# Editing an antibody against a DUF4258 domain-containing protein

The surface that this antibody Fv covered on the DUF4258 domain-containing protein was rich in arginine. It ran from a helical stretch near the N-terminus, across several strands, to a basic C-terminal loop.

Target sequence: MVAMKFKCTQYFQAVRTRPDRAMIEDDWILRTLQSPDHEVIQADGRIRRWKRIEEREGRYLRVILLPDGETVHNAFFDRRFKL

Starting Fv: VH: EVQLVESGGGLVQPDGSLRLSCAVSGYTIDDYSVMNWIRQTPGKGLEWVASVYAGGSTEYNPSVKGRITISRDGSKNTFYLQMNSLRAEDTAVYYCAKPNEDEDSDAFEVWGQGTLVTVSS VL: DIQLTQSPSSLSASVGDRVTITCRASKSVSEFGQNWLNWYQQKPGRAPKLLIYAASRLQSGVPSRFSGSGSGTHFTLTISSLQPEDFATYYCQQDYSPPYTFGQGTKVEIK

The predicted pose of the binder on its target:
């Protein structure tokens, strides 16, 4: 299955093959898009959403969206998000 | 283009206090903006000092914990490093530096030019 | 705390030489397929400049003669063909766990 479950940038598609990104499941990204624990709009209009991922010891996944609110640019486990 | 400019360094006596500033241009800081302070001495090289994270949590090198406070002020687009109870070993060039916030690396991508703090007896 | 030890502390080389600098960590700085080890270049009177992050990823705008490799506790920075502008001190740095630490530096002198 090649179809993405969400819109994404060419950058996102390119970095997904890296070893540090290949372990991030589409379902975790979808949960973050649909039911984020927290959301911030950046000064440039990009959107940061965070979701706690219980399957990965409760680490927070950060998803970076373009200003359209739906196109995924990046996703990674965020060590800089500390409540 | 993001630029960081430190200021506020100078000569200070032992047990004195000093506030360093890191003025930011190229973006507007908010409650989720991160920043780091790193210092450098000829004898000890580069040393991480402090970080402020998204949401306002802070972290300090144990060598400075309790004497140093990092903060930010969105109205002035500036981060601060408040330094108290200064010691001779705090003499250094102080840099602010930030990671690429759209990436998962904490590597220091953008640095200021540095400001010199001299603690003399 | 994770100590980083670079070798050599200094070296002299000619333009065109291949230069290799090593960085050894007292504990592993690798986890979940990522290597939390970075390399910086610093010229006198200037702030450090990021060259390599995540052990092997080239920072934007950095010449391709710079490369990094390694994992766990052993890392290398390689300059494949030394240029006159590469005279500088090089530092490794770990961003795996606080306190974040730097190596002591390797000074590269041109002949």
């Amino acid at each position: 299955m090649v179809a993405m479950k969400f819109k994404c940038t060419q950058y996102f598609q390119a970095v997904r093959t890296r070893p540090d990104r290949a372990m991030i499941e589409d379902d975790w990204i979808l949960r973050t898009l649909q039911s984020p624990d927290h959301e911030v709009i950046q000064a440039d209009g990009r959107i940061r959403r965070w979701k706690r991922i219980e399957e990965r010891e409760g680490r927070y996944l950060r998803v970076i969206l373009l200003p359209d609110g739906e196109t995924v640019h990046n996703a990674f486990f965020d060590r800089r998000f500390k409540l | 283009e993001v630029q960081l400019v430190e200021s506020g360094g100078g000569l200070v006596q032992p047990d004195g206090s000093l506030r360093l500033s890191c003025a930011v241009s190229g973006y507007t800081i908010d409650d989720y903006s991160v920043m780091n302070w790193i210092r450098q001495t000829p004898g000890k090289g580069l040393e991480w000092v402090a970080s402020v994270y998204a949401g306002g949590s802070t972290e300090y090198n144990p060598s400075v914990k309790g004497r140093i406070t990092i903060s930010r002020d969105g109205s002035k687009n500036t981060f601060y490093l408040q330094m108290n109870s200064l010691r001779a070993e705090d003499t250094a060039v102080y840099y602010c530096a930030k990671p690429n916030e759209d990436e998962d690396s904490d590597a220091f991508e953008v640095w200021g030019q540095g400001t010199l703090v001299t603690v003399s007896s | 705390d994770i100590q980083l030890t670079q070798s050599p502390s200094s070296l002299s080389a000619s333009v065109g030489d291949r230069v290799t600098i090593t960085c050894r960590a007292s504990k592993s700085v690798s986890e979940f397929g990522q290597n939390w080890l970075n390399w910086y270049q610093q010229k006198p009177g200037r702030a450090p400049k990021l060259l390599i992050y995540a052990a092997s990823r080239l920072q934007s705008g950095v010449p391709s003669r710079f490369s990094g490799s390694g994992s766990g506790t052993h890392f290398t920075l390689t300059i494949s063909s030394l240029q006159p502008e590469d005279f500088a001190t090089y530092y490794c740095q770990q961003d795996y766990s606080p306190p974040y630490t730097f190596g002591q530096g390797t000074k590269v002198e041109i002949k």

All structures and binding effects here were computed and would need confirming by experiment. Numbering is sequential along each chain. Antibody residues carry VH or VL, and those without a prefix belong to the target.

At the start, the acidic CDR-H3 faced R21, R46, R79 and R80. CDR-H2 lay along R80 and K82, CDR-H1 reached H38 and V40, and the VL loops met R18, D20, R59 and R79. Each design was built on the current lead, initially this Fv, and compared with it.

## Design 1: VH E103D and VL W36D

VH E103, in CDR-H3, formed a salt bridge with R21 and hydrogen bonds to Y11 and, through the backbone, R80. VL W36, in CDR-L1, rested against R79. With both changed to aspartate, predicted binding was essentially unchanged, and neither edit was kept.

The shorter VH D103 held R21 and R80 but no longer reached Y11. VL D36 paired with R79, while VL D95 lost its own salt bridge to that arginine, so gains and losses may have cancelled.

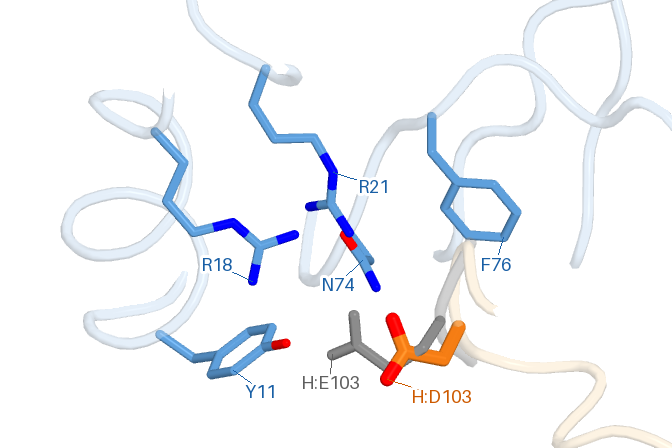
VH E103D near Y11, R18 and R21, with the old side chain gray, the new one orange and target residues blue. Each close-up shows one of several predicted models, with close polar atoms joined by dashes; the text goes by what most predictions agree on, which may be fewer bonds.

## Design 2: VH D102Q and VH E103Q

Glutamine replaced two neighbouring CDR-H3 acids: VH D102, which paired with R46 and made a backbone hydrogen bond to N74, and VH E103, the partner of R21. Predicted binding was weaker, and the starting Fv remained the current lead.

The complex could not be modelled reliably. Glutamine can hydrogen-bond but has no charge, so lost attraction to the arginines was a plausible cause.

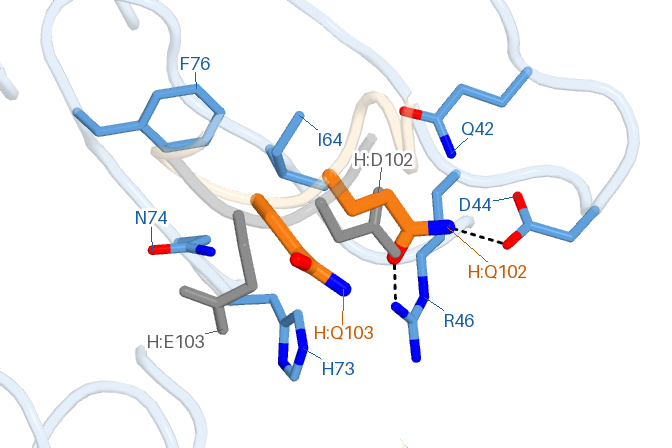
VH D102Q and VH E103Q, with target residues including R46, N74 and F76.

## Design 3: VH E103M and VL Q34I

Methionine replaced VH E103 beside Y11 and R21, and isoleucine replaced VL Q34, a CDR-L1 residue that only grazed D20. By the model, this design was less likely to bind, and it was dropped.

No dependable binding geometry emerged. Methionine could not supply the charge pairing of a carboxylate, though the VL edit may also have contributed.

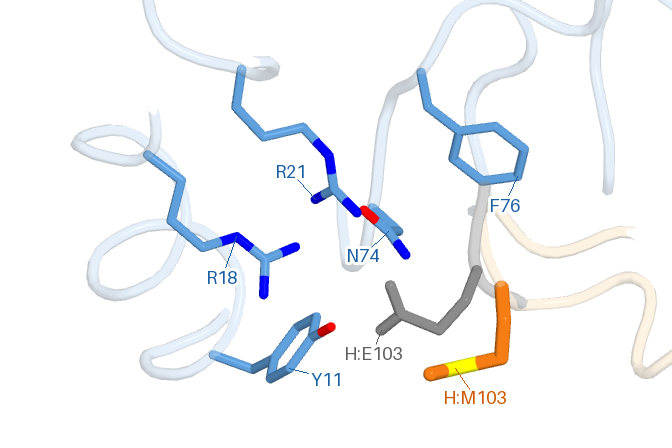
VH E103M beside Y11, R21 and F76.

## Design 4: VH A54S

VH A54, in CDR-H2, shared a main-chain hydrogen bond with R80. Adding a hydroxyl to make serine was predicted to improve binding, and this design became the current lead.

VH S54 kept that bond, added another to the backbone of K82 and packed against F81. Nearby, VH Y32 shifted its packing from H38 to W50. Since the new bond joined backbones, the benefit probably came from closer seating against the C-terminal loop.

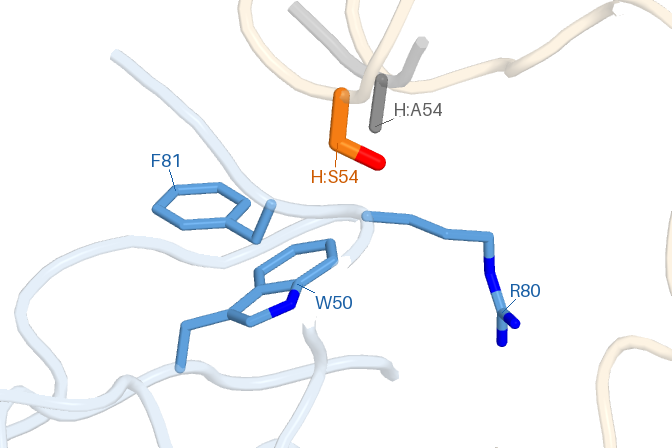
VH A54S with W50, R80 and F81.

## Design 5: VH D102S

VH D102, which contacted R46 and N74, was changed to serine. Predicted affinity decreased, so the aspartate stayed.

The antibody's placement was too uncertain to read contacts from. Still, this single edit isolated the position and, together with Design 2, suggested that its negative charge mattered.

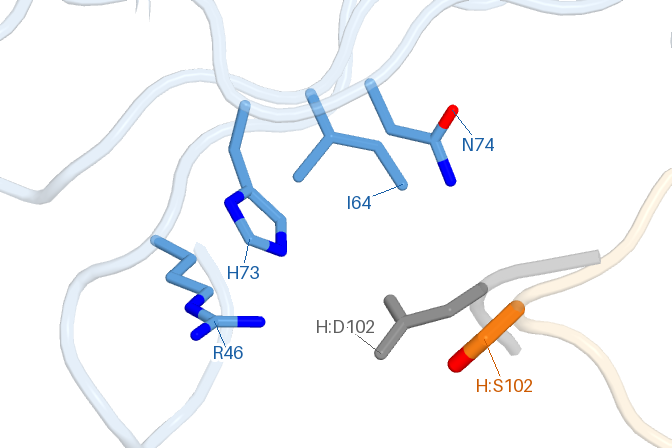
VH D102S near R46, H73 and N74.

## Design 6: VH S54W and VH E103W

Tryptophan replaced both VH S54, which lay along R80 to K82, and VH E103, which by now paired with R18 as well as R21. Predicted binding was far weaker, and both edits were discarded.

The model found no convincing arrangement for the complex. Lost charge pairing and crowding by the large rings were both plausible, but could not be told apart.

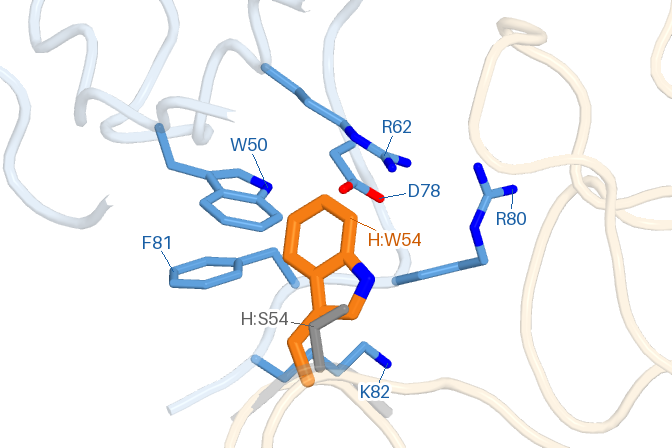
VH S54W laid onto the earlier design's pose, near W50, R80, F81 and K82.

## Design 7: VH S54L

Leucine took the place of VH S54 beside R80, F81 and K82. Predicted affinity hardly moved, and the current lead kept its serine.

VH L54 gave up the backbone bonds and leaned on W50 instead. Hydrophobic contact apparently compensated, so the site could accommodate a larger side chain in a different way.

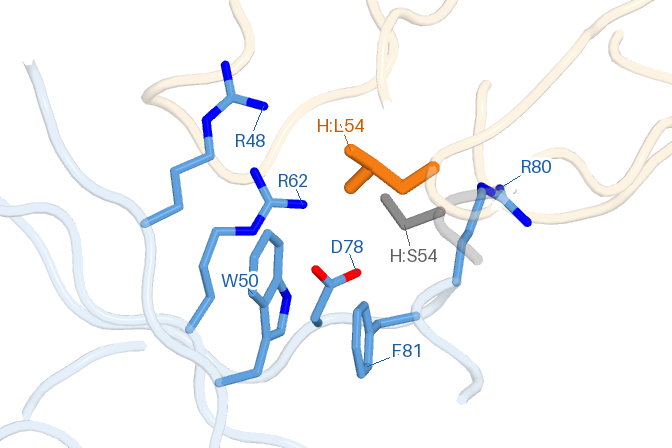
VH S54L among W50, R62, R80 and F81.

## Design 8: VL Y96F

VL Y96, in CDR-L3, made a backbone hydrogen bond to R79. Removing its hydroxyl left predicted binding about the same, and the edit was not adopted.

VL F96 made the same bond, as expected for a contact that did not involve the hydroxyl.

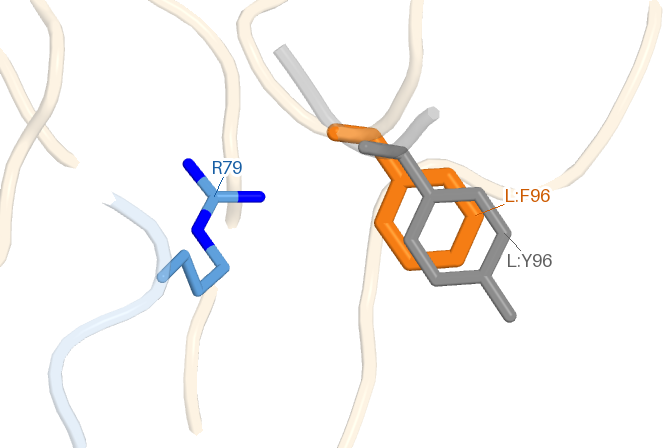
VL Y96F next to R79.

## Design 9: VH D30S and VH Y32D

In CDR-H1, VH D30 only brushed V40 and R48, whereas the ring of VH Y32 sat against V40, W50 and F81. Changing them to serine and aspartate was predicted to impair binding, and the current lead stood.

VH S30 made no persistent contact. VH D32 hydrogen-bonded to H38 and still touched V40, but left W50 and F81. A small, charged group probably suited this hydrophobic patch poorly, although neither edit was tested alone.

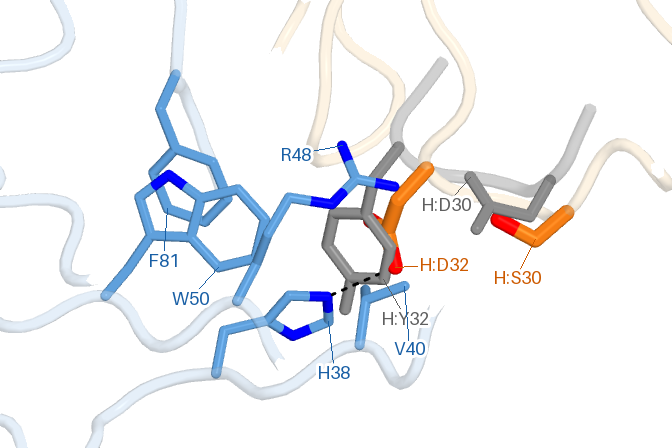
VH Y32D and VH D30S with H38, V40, R48, W50 and F81.

## Design 10: VH Y32I and VH P99D

Isoleucine replaced VH Y32 on the same patch, and aspartate replaced VH P99, a CDR-H3 residue resting on R80. Predicted binding was reduced, and the pair was set aside.

VH D99 gained a salt bridge with R80, but the antibody shifted. VH I32 found no stable partner, and VH S54 lost its hold on R80 to K82. The extra charge pair seemingly could not repay those losses.

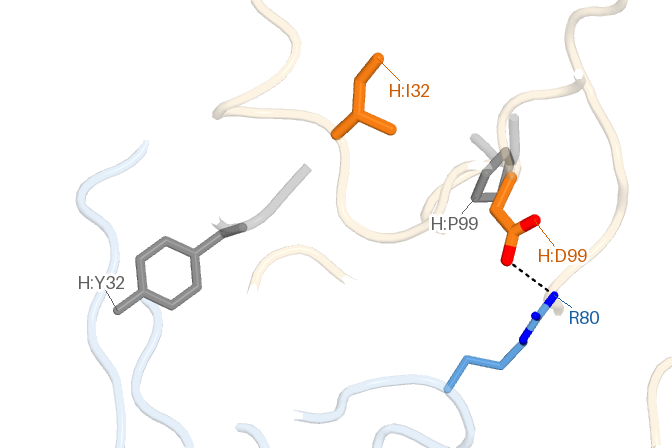
VH Y32I and VH P99D with R80, the old binder laid onto the new pose.

## Design 11: VL F32Y and VL Y96H

VL F32, in CDR-L1, lay against R59, and VL Y96 bonded to R79 through the backbone. With tyrosine and histidine in their places, predicted binding was stronger, and both edits joined VH A54S in the current lead.

Each new residue kept the old contact, while VL G33 gained a main-chain hydrogen bond with D20. A small adjustment of CDR-L1 may have helped, but neither edit could be credited separately.

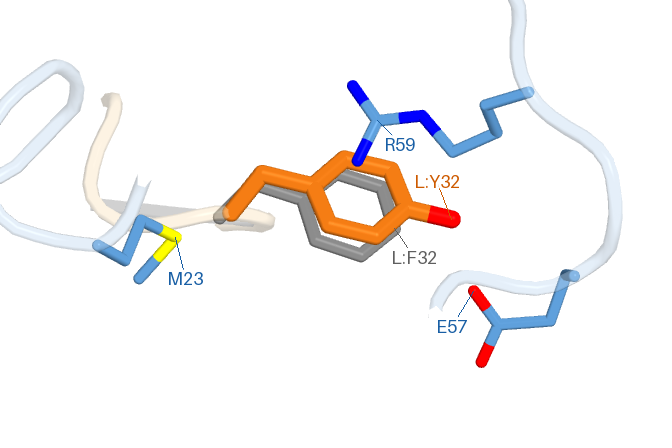
VL F32Y near M23, E57 and R59.

## Design 12: VH E103D and VL G33I

VH E103, in contact with Y11, R18, R21 and R80, was shortened to aspartate, and VL G33, bonded to D20, became isoleucine. There was no appreciable change in predicted binding, so neither edit went forward.

VH D103 again kept its charge pairing and lost Y11. VL I33 traded the backbone bond for packing against P19, D20 and M23, while VL Y32 left R59. These exchanges appeared to balance.

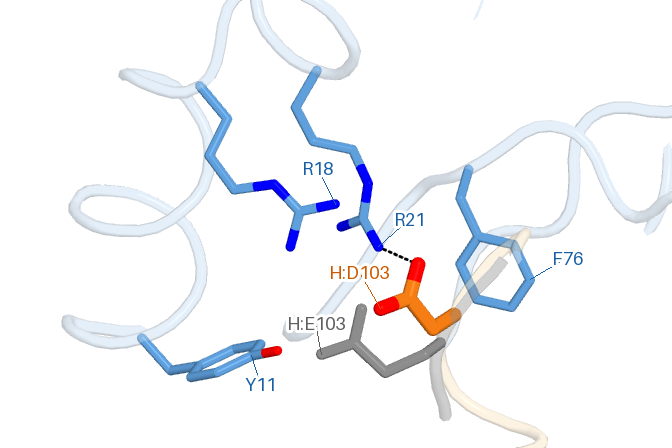
VH E103D with Y11, R18, R21 and F76.

## Design 13: VH D106E and VL Y32R

Glutamate replaced VH D106, the CDR-H3 acid bridging R79 and R80, and arginine replaced VL Y32 against R59. Predicted affinity stayed level, and the current lead was retained.

VH E106 touched R80 but lost the salt bridges. VL R32 paired with E57, at the price of sitting near the positive R59. The contacts did not clearly explain why so little changed overall.

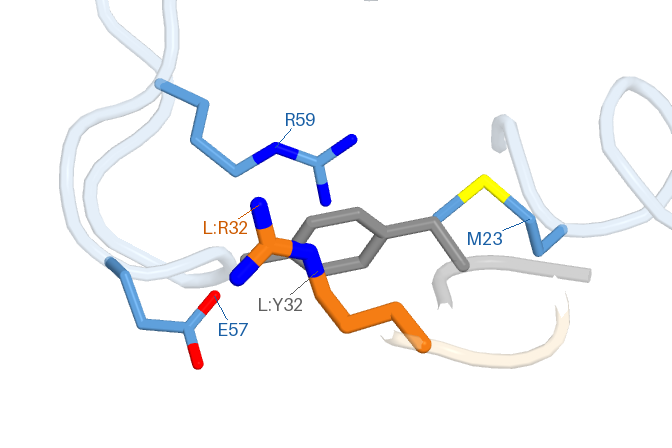
VL Y32R beside M23, E57 and R59.

## Design 14: VL G33A and VL H96F

VL G33 and VL H96 made backbone hydrogen bonds to D20 and R79, respectively. When they became alanine and phenylalanine, predicted affinity increased, and this design took over as the current lead.

VL A33 lost the bond but nestled against P19, D20 and M23. VL Y32 moved from R59 to M23 and R56, VL E31 paired with R59, and VL F96 kept the bond to R79. A methyl group may have fitted this helix while letting its neighbours settle better than isoleucine had, though the accompanying edits differed.

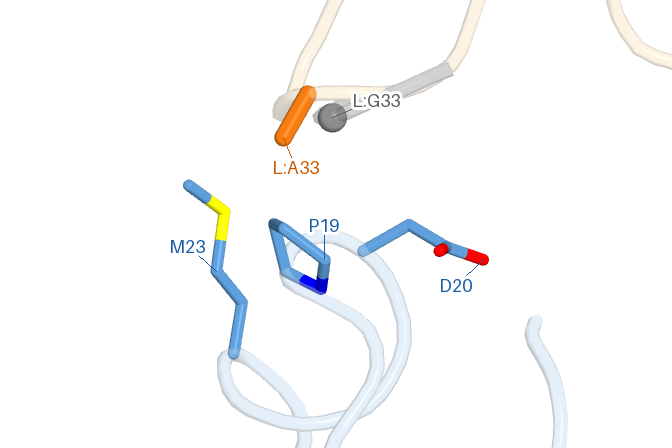
VL G33A against P19, D20 and M23.

## Design 15: VH S57Y and VH E101P

VH S57, in CDR-H2, hydrogen-bonded to the backbone of K82 and L83. VH E101, in CDR-H3, paired with R48 and made backbone bonds to R62 and R80. Substituting tyrosine and proline made the antibody much less likely to bind, by the model, and both edits were rejected.

VH Y57 merely rested on K82, and VH P101 kept only the bond to R62. Proline lacks both the charge and a backbone NH, and tyrosine holds its hydroxyl much farther out than serine, so either edit could have been costly.

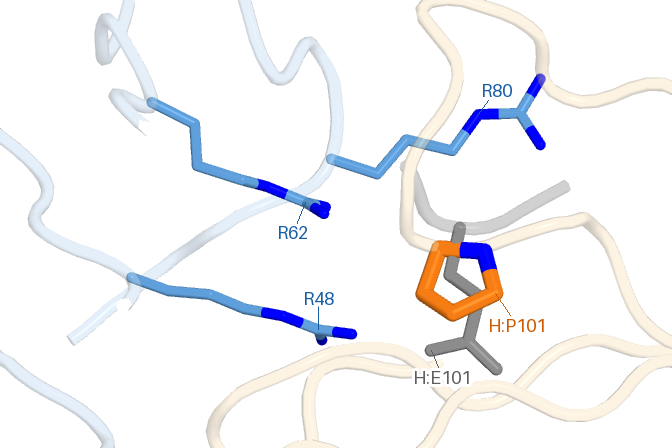
VH E101P with R48, R62 and R80.

## Design 16: VH V34I

VH V34, in CDR-H1, touched R80. Enlarging it to isoleucine weakened predicted binding, and valine was retained.

VH I34 still touched R80, so the contacts offered no explanation. Space beside that arginine may have been tight.

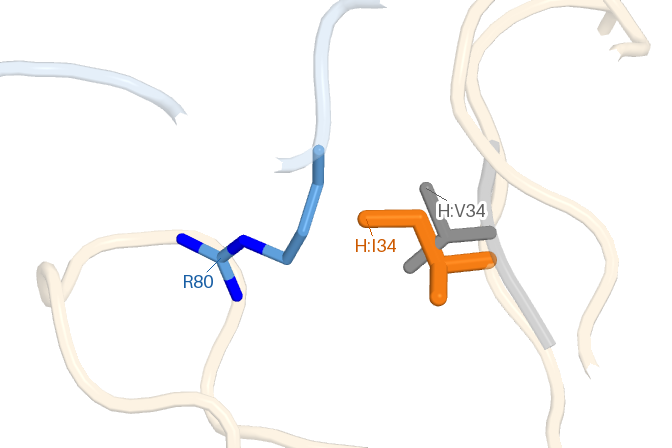
VH V34I beside R80.

## The best design and what the target favored

Design 14 was the best overall, with far stronger predicted binding than the starting Fv and a confidently modelled interface. It carried VH A54S, VL F32Y, VL G33A and VL Y96F.

Final Fv: VH: EVQLVESGGGLVQPDGSLRLSCAVSGYTIDDYSVMNWIRQTPGKGLEWVASVYSGGSTEYNPSVKGRITISRDGSKNTFYLQMNSLRAEDTAVYYCAKPNEDEDSDAFEVWGQGTLVTVSS VL: DIQLTQSPSSLSASVGDRVTITCRASKSVSEYAQNWLNWYQQKPGRAPKLLIYAASRLQSGVPSRFSGSGSGTHFTLTISSLQPEDFATYYCQQDFSPPYTFGQGTKVEIK

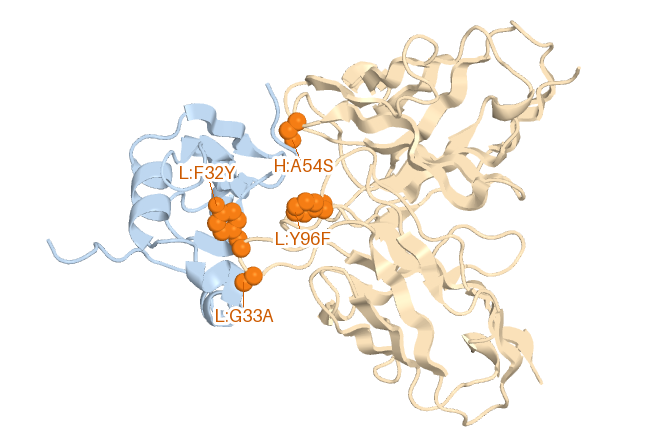
The final complex, with the target pale blue, the binder pale orange and side chains that differ from the start as orange spheres.

The predictions favored an acidic CDR-H3 against the target's arginines, with VH E101 at R48, VH E103 and VH D104 at R21, and VH D106 at R79 and R80. Either acid seemed acceptable at VH 103. Aspartate was preferred at VH 102, although its salt bridge with R46 was absent from the final model.

Around the C-terminal loop, they favored serines at VH 54 and VH 57 lying along the target's backbone, with leucine a comparable option at VH 54. VH V34 and VH P99 suited R80, and the aromatic VH Y32 suited V40, W50 and F81. On the VL side, the best combination placed tyrosine at VL 32 and alanine at VL 33 near M23, with phenylalanine at VL 96, where every ring tried preserved the backbone bond to R79.

The changes to avoid, judging partly from paired edits, were removing the acids at VH 101 to 103, replacing the ring at VH 32, enlarging VH 34 or VH 57, and adding a salt bridge at the expense of the fit along R80 to K82.